# Substitutions in a minibinder against a mannose PTS component

The target surface covered by this binder is a patchwork of helices, strand residues and loops, where hydrophobic side chains lie among arginines and other polar groups. It belongs to the PTS system mannose-specific EIIBCA component from Candidatus Cloacimonadota, and the sequence shown may be a single domain of that protein.

Target sequence: MNRLIEPELVKIVNSFDSKNDCLAYMVGLLAESGCLNKPDRFLAAVKGREEIMSTGIGKGVALPHARDLTVNALKMAVCVIRQPLDFMSVDNLPVQLVFMIAVPQDLNKEYMKILRILAEYLRDNDRRQNLINARDEEELYNEVQHIEETMFNALTI

Starting minibinder, 64 residues: SVDFDKLPPEEQAIVRMLARVVADFLERSREARERGEGLSPEEDRENEENFVMMAIIPILFIFG

Structure prediction before any mutation:
């Protein structure tokens, strides 16, 4: 029911040359989904947010995001990176699991709930490893759907 | 439960760094608003709240 995460937004990539390449790739996924009226502006907003303080929250997880007037729907892209990427995370560990969140200006409360649910879900090492070790994008998408079901319940209550 | 004084030195450094980043962000946001350079009052407040939440998440994520 909830279209927060679509199959086209869930990818496994072998490696990125840089943090910025990863950010640009994931903005590209969101742009193709139609939720970004101005993809270049959204990418600049994501980069600007990262420059203030990395969204690499630790344990191989990053949550790059931006809230902007040109985002027309709340969407999330998920990327598993086979070769860990330096994301300048707070614990100095490289990242393998990236959730990029595009946030419409008027959905700040929904965004805050998504962040909390995602962080609580990913504190469990087994859940992180299930995502990271997914064999292909179909398996990854199935694992991600468990997270989306939790978010759907929290957002529609 | 987390006791800051009992954390390893590396983890204490992460918490102190996050606290300093938050303090710096909030001070700059306030100063910009005082100079009339802020966004709308509601947007400034939401940006501040989002930033504080994003700084708290790593603390809960790593140490919770």
């Amino acid at each position: 029911m909830n279209r927060l995460i679509e199959p086209e937004l869930v990818k496994i990539v072998n490696s990125f040359d840089s943090k910025n390449d990863c950010l640009a790739y994931m903005v590209g996924l969101l742009a193709e989904s139609g939720c970004l009226n101005k993809p270049d502006r959204f990418l600049a907003a994501v980069k600007g947010r990262e420059e203030i303080m990395s969204t690499g929250i630790g344990k191989g997880v990053a949550l790059p995001h931006a809230r902007d007037l040109t985002v027309n729907a709340l969407k999330m892209a998920v990327c598993v990176i086979r070769q860990p990427l330096d994301f300048m995370s707070v614990d100095n560990l490289p990242v393998q699991l990236v959730f990029m969140i595009a946030v419409p200006q008027d959905l700040n409360k929904e965004y805050m709930k998504i962040l909390r649910i995602l962080a609580e879900y990913l504190r469990d090492n087994d859940r992180r490893q299930n995502l990271i070790n997914a064999r292909d994008e179909e398996e990854l998408y199935n694992e991600v759907q468990h997270i989306e079901e939790t978010m759907f319940n929290a957002l529609t209550i | 439960s987390v006791d800051f004084d009992k954390l390893p030195p590396e983890e204490q450094a992460i918490v102190r760094m996050l606290a300093r980043v938050v303090a710096d962000f909030l001070e700059r946001s306030r100063e910009a608003r005082e100079r009339g350079e802020g966004l709308s009052p509601e947007e400034d407040r939401e940006n501040e709240e989002n930033f504080v939440m994003m700084a708290i998440i790593p603390i809960l994520f790593i140490f919770g």

All structures and outcomes here are computed rather than measured, so read every effect on binding as a prediction. Each mutant is made from, and compared with, the parent sequence, meaning the best design up to that point.

## 1. Mutant V21S/M54E

What happens when binder Val21 in helix 1 becomes serine and Met54 in helix 2 becomes glutamate?

Prediction: V21S/M54E is far superior by the score and becomes the parent sequence. The starting design cannot be placed reliably on the target, so there are no earlier contacts to compare. Binder Glu54 forms a salt bridge with target Arg49, hydrogen bonds to target His65 and Tyr111, and rests against that histidine. Binder Ser21 only grazes target Met53. A carboxylate suits this cluster of positive charge and hydrogen bond donors, making Glu54 the likelier contributor, although neither substitution is tested alone.

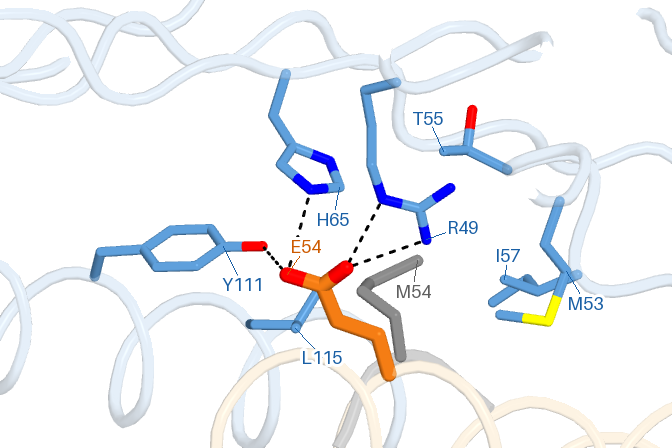
M54E near target Arg49, His65 and Tyr111, with the old side chain in gray, the new one in orange and target residues in blue. Only one of the repeated predictions is pictured each time, with dashes for its possible hydrogen bonds; the description keeps to bonds found in a majority of the models.

## 2. Mutant N50Y

How does tyrosine compare with asparagine at binder position 50, in helix 2?

Prediction: N50Y is predicted to be damaging and is dropped. Binder Asn50 hydrogen bonds to target Asn108 and lies against target Met112. Tyrosine touches both but loses the hydrogen bond, and the salt bridge from binder Glu46 to target Arg67 also disappears. Added packing, including binder Glu54 against target Met112 and Leu115, apparently does not repay these polar losses.

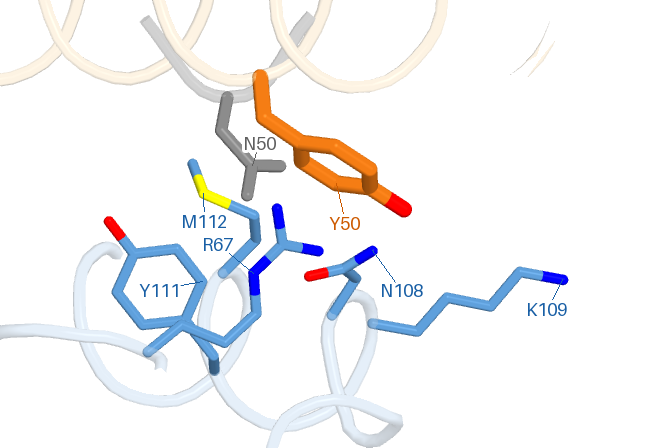
N50Y with target Arg67, Asn108 and Met112.

## 3. Mutant A55M/F61T

What follows from lengthening binder Ala55 to methionine while shortening Phe61 to threonine, both in helix 2?

Prediction: A55M/F61T is far inferior by the score, so the parent sequence stays. Binder Phe61 spans target loop residues Ile57, Gly58, Lys59 and Val61 and target helix residues Ala119, Leu122 and Arg123. Threonine reaches only the helix, touching target Ala119 and Glu120 with a backbone hydrogen bond to Arg123. Binder Met55 adds target Arg49 and Ile52 to alanine's contact with target Met53. The binder shifts, and its Glu46 and Asn47 lose their bonds to target Arg67. The missing ring, crowding by methionine, or both could be responsible.

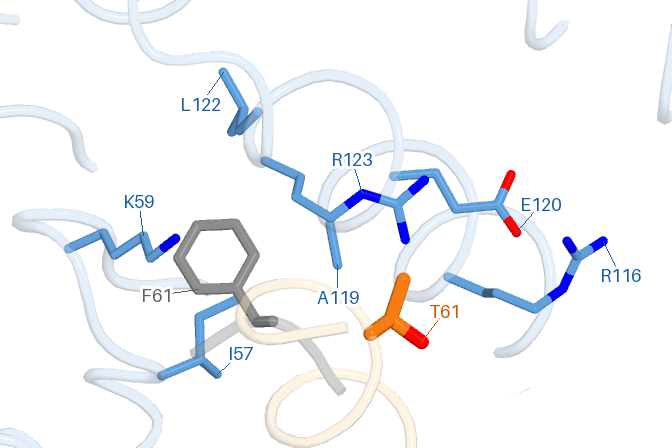
F61T with target Ile57, Lys59, Ala119 and Arg123.

## 4. Mutant F51W

What does a larger aromatic ring do at binder position 51, in helix 2?

Prediction: F51W is predicted to be severely damaging and is not kept. Tryptophan meets target Arg49, Ile52 and Met53, just as phenylalanine does. However, binder Ala55 separates from target Met53, and binder Ile57 from the target's own Ile57. The bulkier ring may prop this stretch of helix away from the surface.

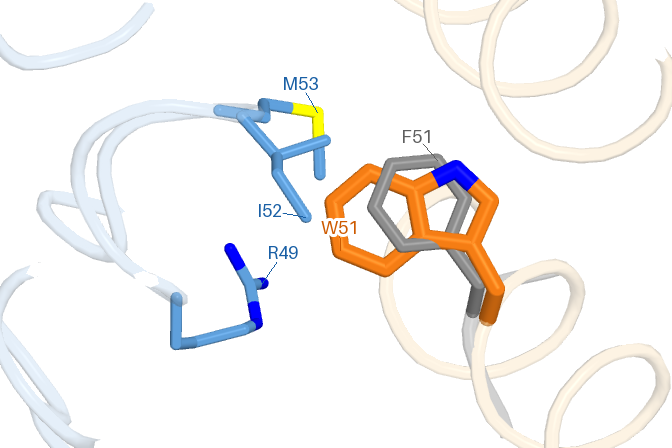
F51W beside target Arg49, Ile52 and Met53.

## 5. Mutant N47V/P58V

How does the binder fare with valines replacing Asn47 and Pro58 in helix 2?

Prediction: By the score, N47V/P58V is inferior, and it is set aside. Binder Asn47 hydrogen bonds to target Arg67, which valine's nonpolar side chain cannot do. Binder Val58 keeps proline's contact with target Ile57. Nearby packing rearranges, with gains at target Leu115 and Arg116 and losses at target Met53, Ile57 and Gly58. The lost hydrogen bond is a plausible cause, but is not isolated.

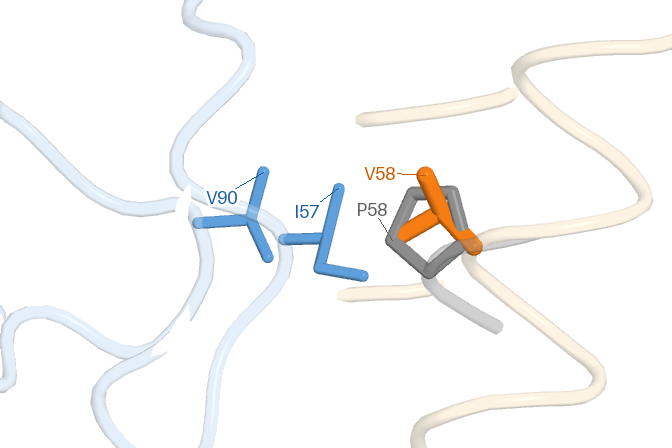
P58V with target Ile57 and Val90.

## 6. Mutant F51V/F61R

What if binder Phe51 becomes valine and Phe61 becomes arginine?

Prediction: F51V/F61R is predicted to be strongly damaging, leaving the parent sequence in place. Binder Val51 retains target Ile52 but gives up Arg49 and Met53. Binder Arg61 trades the ring's broad packing for contact and a salt bridge with target Glu120, while binder Ile62 leaves target Gly58. An ion pair may be a poor exchange for buried hydrophobic surface, though either substitution could contribute.

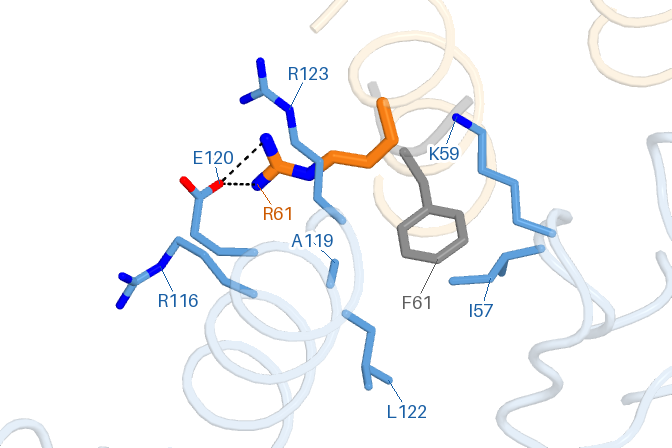
F61R near target Ala119, Glu120 and Arg123.

## 7. Mutant I14L/E43N

What is the effect of leucine for binder Ile14 in helix 1, together with asparagine for Glu43 in helix 2?

Prediction: I14L/E43N is predicted to be tolerated, with essentially no change, and is not carried forward. Binder Leu14 keeps isoleucine's contact with target Val90 but loses Asp91. Where binder Glu43 only brushes target Gln105, asparagine hydrogen bonds to it and to target Arg67. Binder Pro58 also reaches target Val90. These gains and losses may cancel, or each may matter little.

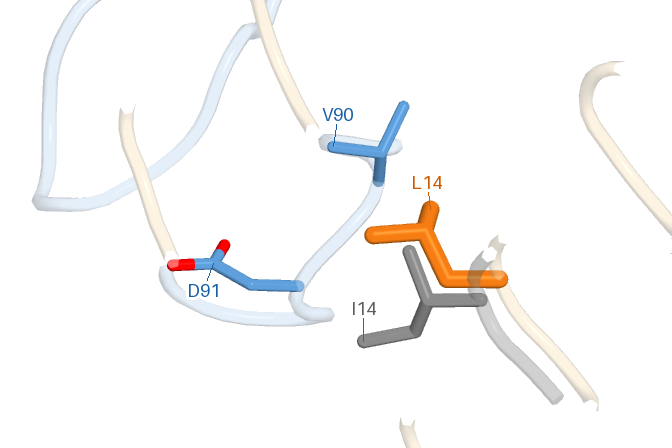
I14L beside target Val90 and Asp91.

## 8. Mutant E54Q/I62V

What comes of changing binder Glu54 to glutamine and Ile62, late in helix 2, to valine?

Prediction: E54Q/I62V comes out far inferior by the score and is discarded. Binder Gln54 hydrogen bonds to target Arg49, His65 and Tyr111, but a neutral amide cannot preserve the salt bridge. Binder Ile62 sits against target Gly58, whereas the shorter valine scarcely reaches that loop. Both losses could matter, despite new contacts from binder Pro58 to target Val90 and binder Phe61 to target Lys59.

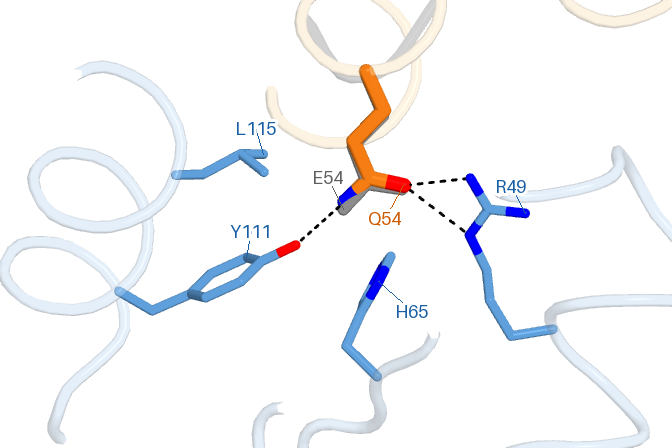
E54Q among target Arg49, His65 and Tyr111.

## 9. Mutant I62L

Does it matter whether binder position 62 holds isoleucine or leucine?

Prediction: I62L is predicted to be advantageous and joins the parent sequence. Leucine keeps the contact with target Gly58 and extends it to Lys59, while binder Glu46 gains packing against target Arg67. The two side chains are the same size, but leucine branches farther from the backbone, which may fit this loop better.

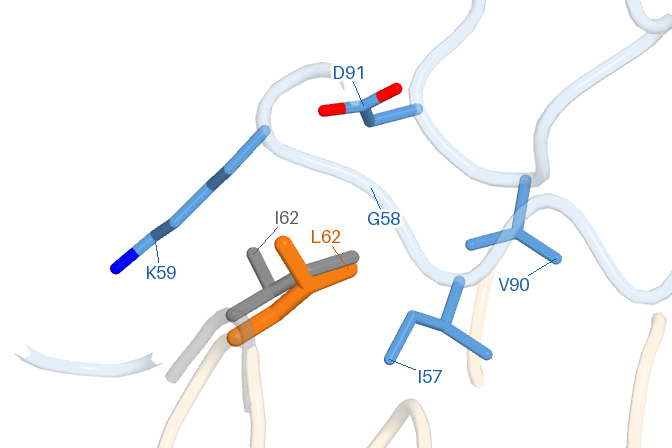
I62L with target Ile57, Gly58 and Lys59.

## 10. Mutant S21A/I57W

How does the design respond to alanine for binder Ser21 and tryptophan for binder Ile57 in helix 2?

Prediction: S21A/I57W is inferior by the score, and neither substitution is kept. Binder position 21 touches target Met53 either way. Binder Ile57 nestles against target Ile57 and Leu115, whereas tryptophan lies against target Arg116 instead. Losing that aliphatic packing is the more visible change and a possible explanation.

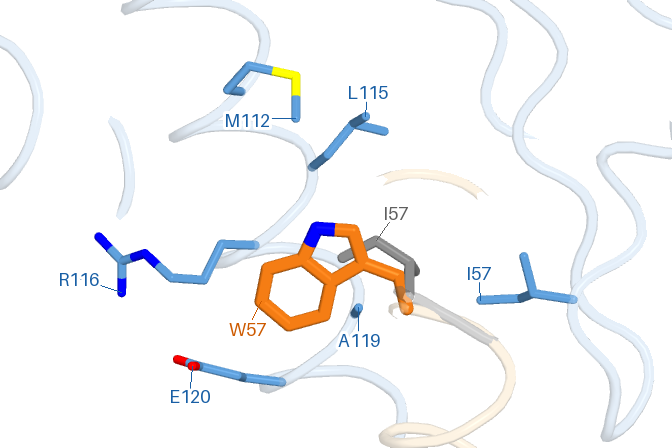
Binder I57W with target Ile57, Leu115 and Arg116.

## 11. Mutant E54Q/P58Y

What happens when glutamine at binder position 54 is paired with tyrosine at 58?

Prediction: E54Q/P58Y is about level with the parent sequence by the score and does not replace it. Binder Gln54 hydrogen bonds to target Arg49 and Tyr111 and touches Leu115, but loses the salt bridge and target His65. Binder Pro58 touches only target Ile57; tyrosine adds target Met53, Ser54 and Val90, and hydrogen bonds to the Ser54 backbone. This wider footprint may offset the lost charge, or the charge may matter less than mutant 8 suggests.

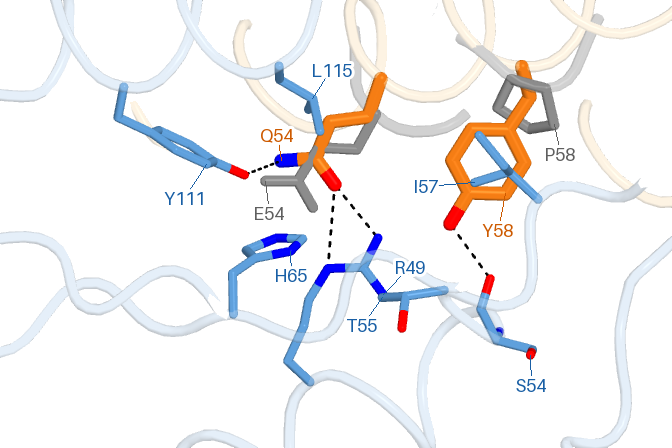
E54Q/P58Y with target Arg49, Ser54, Ile57 and Tyr111.

## 12. Mutant E46I/L60E

What results when binder Glu46 becomes isoleucine and Leu60 becomes glutamate, both in helix 2?

Prediction: Superior by the score, E46I/L60E becomes the parent sequence. Binder Ile46 still rests against target Asn108 but gives up glutamate's hydrogen bond there and its salt bridge with target Arg67. Binder Glu43 takes over that salt bridge and hydrogen bonds to target Gln105, while binder Ile57 reaches target Ala119. Binder position 60 only skims target Arg123 before and after. The benefit may come from the rearranged polar contacts, but cannot be assigned to either substitution.

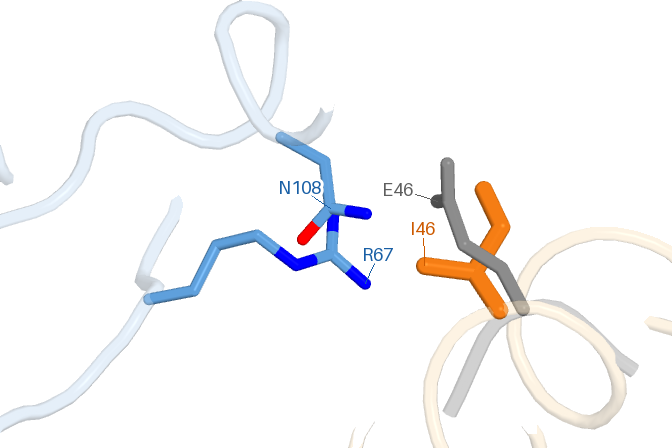
E46I beside target Arg67 and Asn108.

## 13. Mutant P58F/F61S

What if the binder gains phenylalanine at position 58 while Phe61 becomes serine?

Prediction: P58F/F61S is predicted to be damaging, and the parent sequence stands. Binder Phe58 adds target Met53 and Thr55 to the contact with target Ile57. Binder Ser61 hydrogen bonds to the backbone of target Ala119 but supplies none of the ring's packing, and binder Ala55 and Ile57 lose contacts too. A ring at 58 apparently cannot stand in for one at 61.

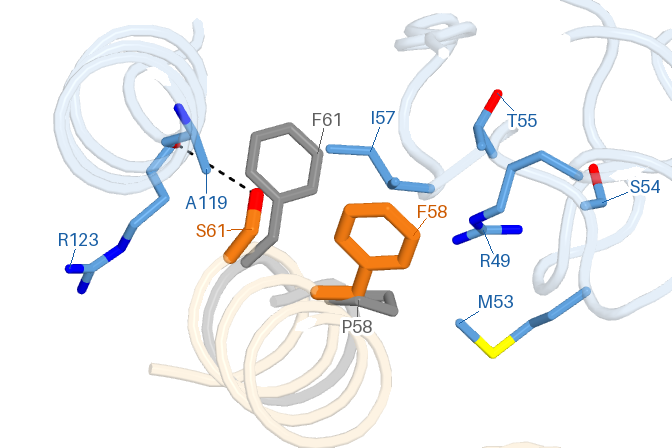
P58F/F61S with target Met53, Thr55, Ile57 and Ala119.

## 14. Mutant F51I/P58K

How do isoleucine at binder position 51 and lysine at 58 perform together?

Prediction: F51I/P58K is predicted to be tolerated but neutral, so it is not adopted. Binder Ile51 keeps target Arg49 and Ile52 while losing target Met53. Binder Lys58 retains target Ile57, adds Val90 and hydrogen bonds to the backbone of target Ser54. Its long side chain offers both packing and a donor, perhaps balancing the contacts lost elsewhere.

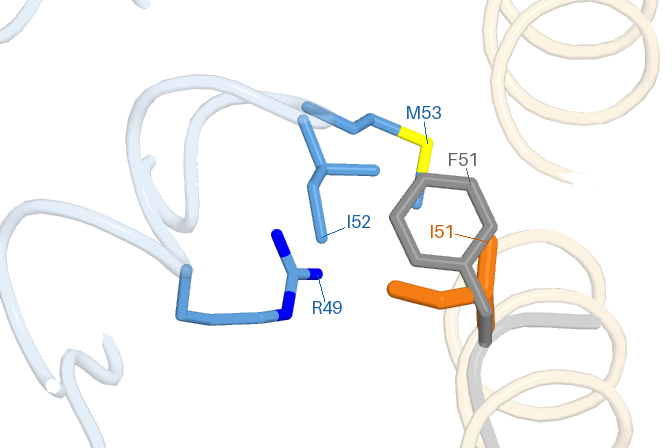
F51I near target Arg49, Ile52 and Met53.

## 15. Mutant F51V/P58T

What about valine at binder position 51 with threonine at 58?

Prediction: F51V/P58T is predicted to be advantageous, and both substitutions enter the parent sequence. Binder Val51 keeps only target Ile52, and binder Thr58 touches target Ile57 as proline does. Binder Leu18 gains target Val90, and binder Phe61 adds a backbone hydrogen bond to target Lys59, while some packing against target Ile57, His65 and Met112 is lost.

These contacts do not clearly explain the gain. Replacing proline restores a backbone NH and may relax the helix, though other mutants lacking this proline show no net benefit. Since valine is acceptable at 51 here, Arg61 looks like the main liability in mutant 6.

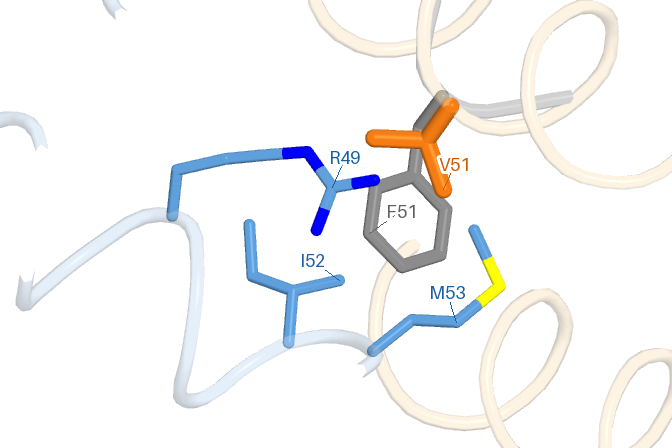
F51V with target Arg49, Ile52 and Met53.

## 16. Mutant M53I/T58V

What changes when binder Met53 in helix 2 becomes isoleucine and Thr58 becomes valine?

Prediction: M53I/T58V is roughly equivalent by the score, and the parent sequence is retained. Binder position 53 still meets target Met112, and binder position 58 still meets target Ile57. Valine resembles threonine in shape, so the result suggests that the hydroxyl is not essential.

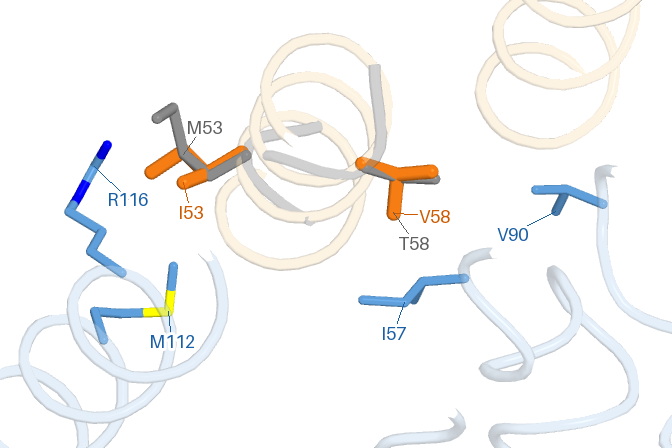
M53I/T58V with target Ile57, Val90 and Met112.

## The best design

Mutant 15 is the best overall, far superior to the start by the score and with a confidently modeled interface. It carries V21S/E46I/F51V/M54E/P58T/L60E/I62L.

Final sequence: SVDFDKLPPEEQAIVRMLARSVADFLERSREARERGEGLSPEEDRINEENVVMEAIITIEFLFG

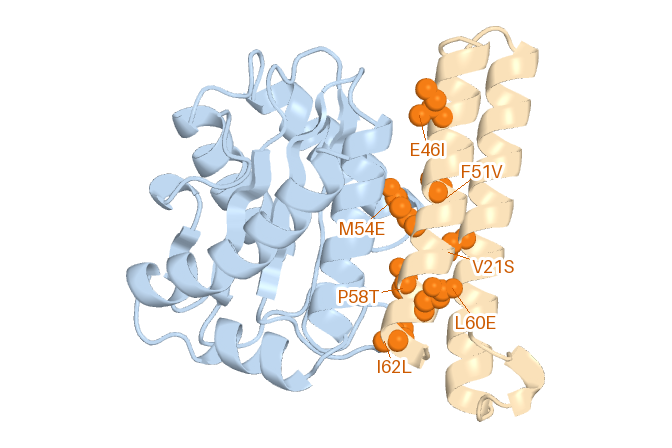
The whole final complex, with the target in pale blue, the binder in pale orange and side chains that differ from the start as orange spheres.

## What this target wants from a binder

The predictions favor an interface carried by binder helix 2, with helix 1 adding contacts to target Ile52, Met53, Val90 and Asp91. At its center they favor glutamate at binder position 54, facing target Arg49, His65 and Tyr111, although glutamine is tolerated alongside binder Tyr58. Toward the helix end, they favor binder Phe61 between the target's loop and helix, with binder Leu62 against the loop.

Earlier in the helix, the favored pattern is polar: binder Glu43 and Asn47 engage target Arg67, and binder Asn50 hydrogen bonds to target Asn108. Aliphatic side chains suit binder positions 46, 53 and 57. Compact valine at 51 works with threonine or valine at 58, a position that also accommodates larger residues.

The predictions argue against tyrosine at binder position 50 and especially tryptophan at 51, each tested alone. With less certainty, because the substitutions come in pairs, they disfavor valine at 47 or 62, methionine at 55 and tryptophan at 57. The most consistent warning concerns binder Phe61: every mutant that replaces it with a polar or charged residue is predicted to be damaging.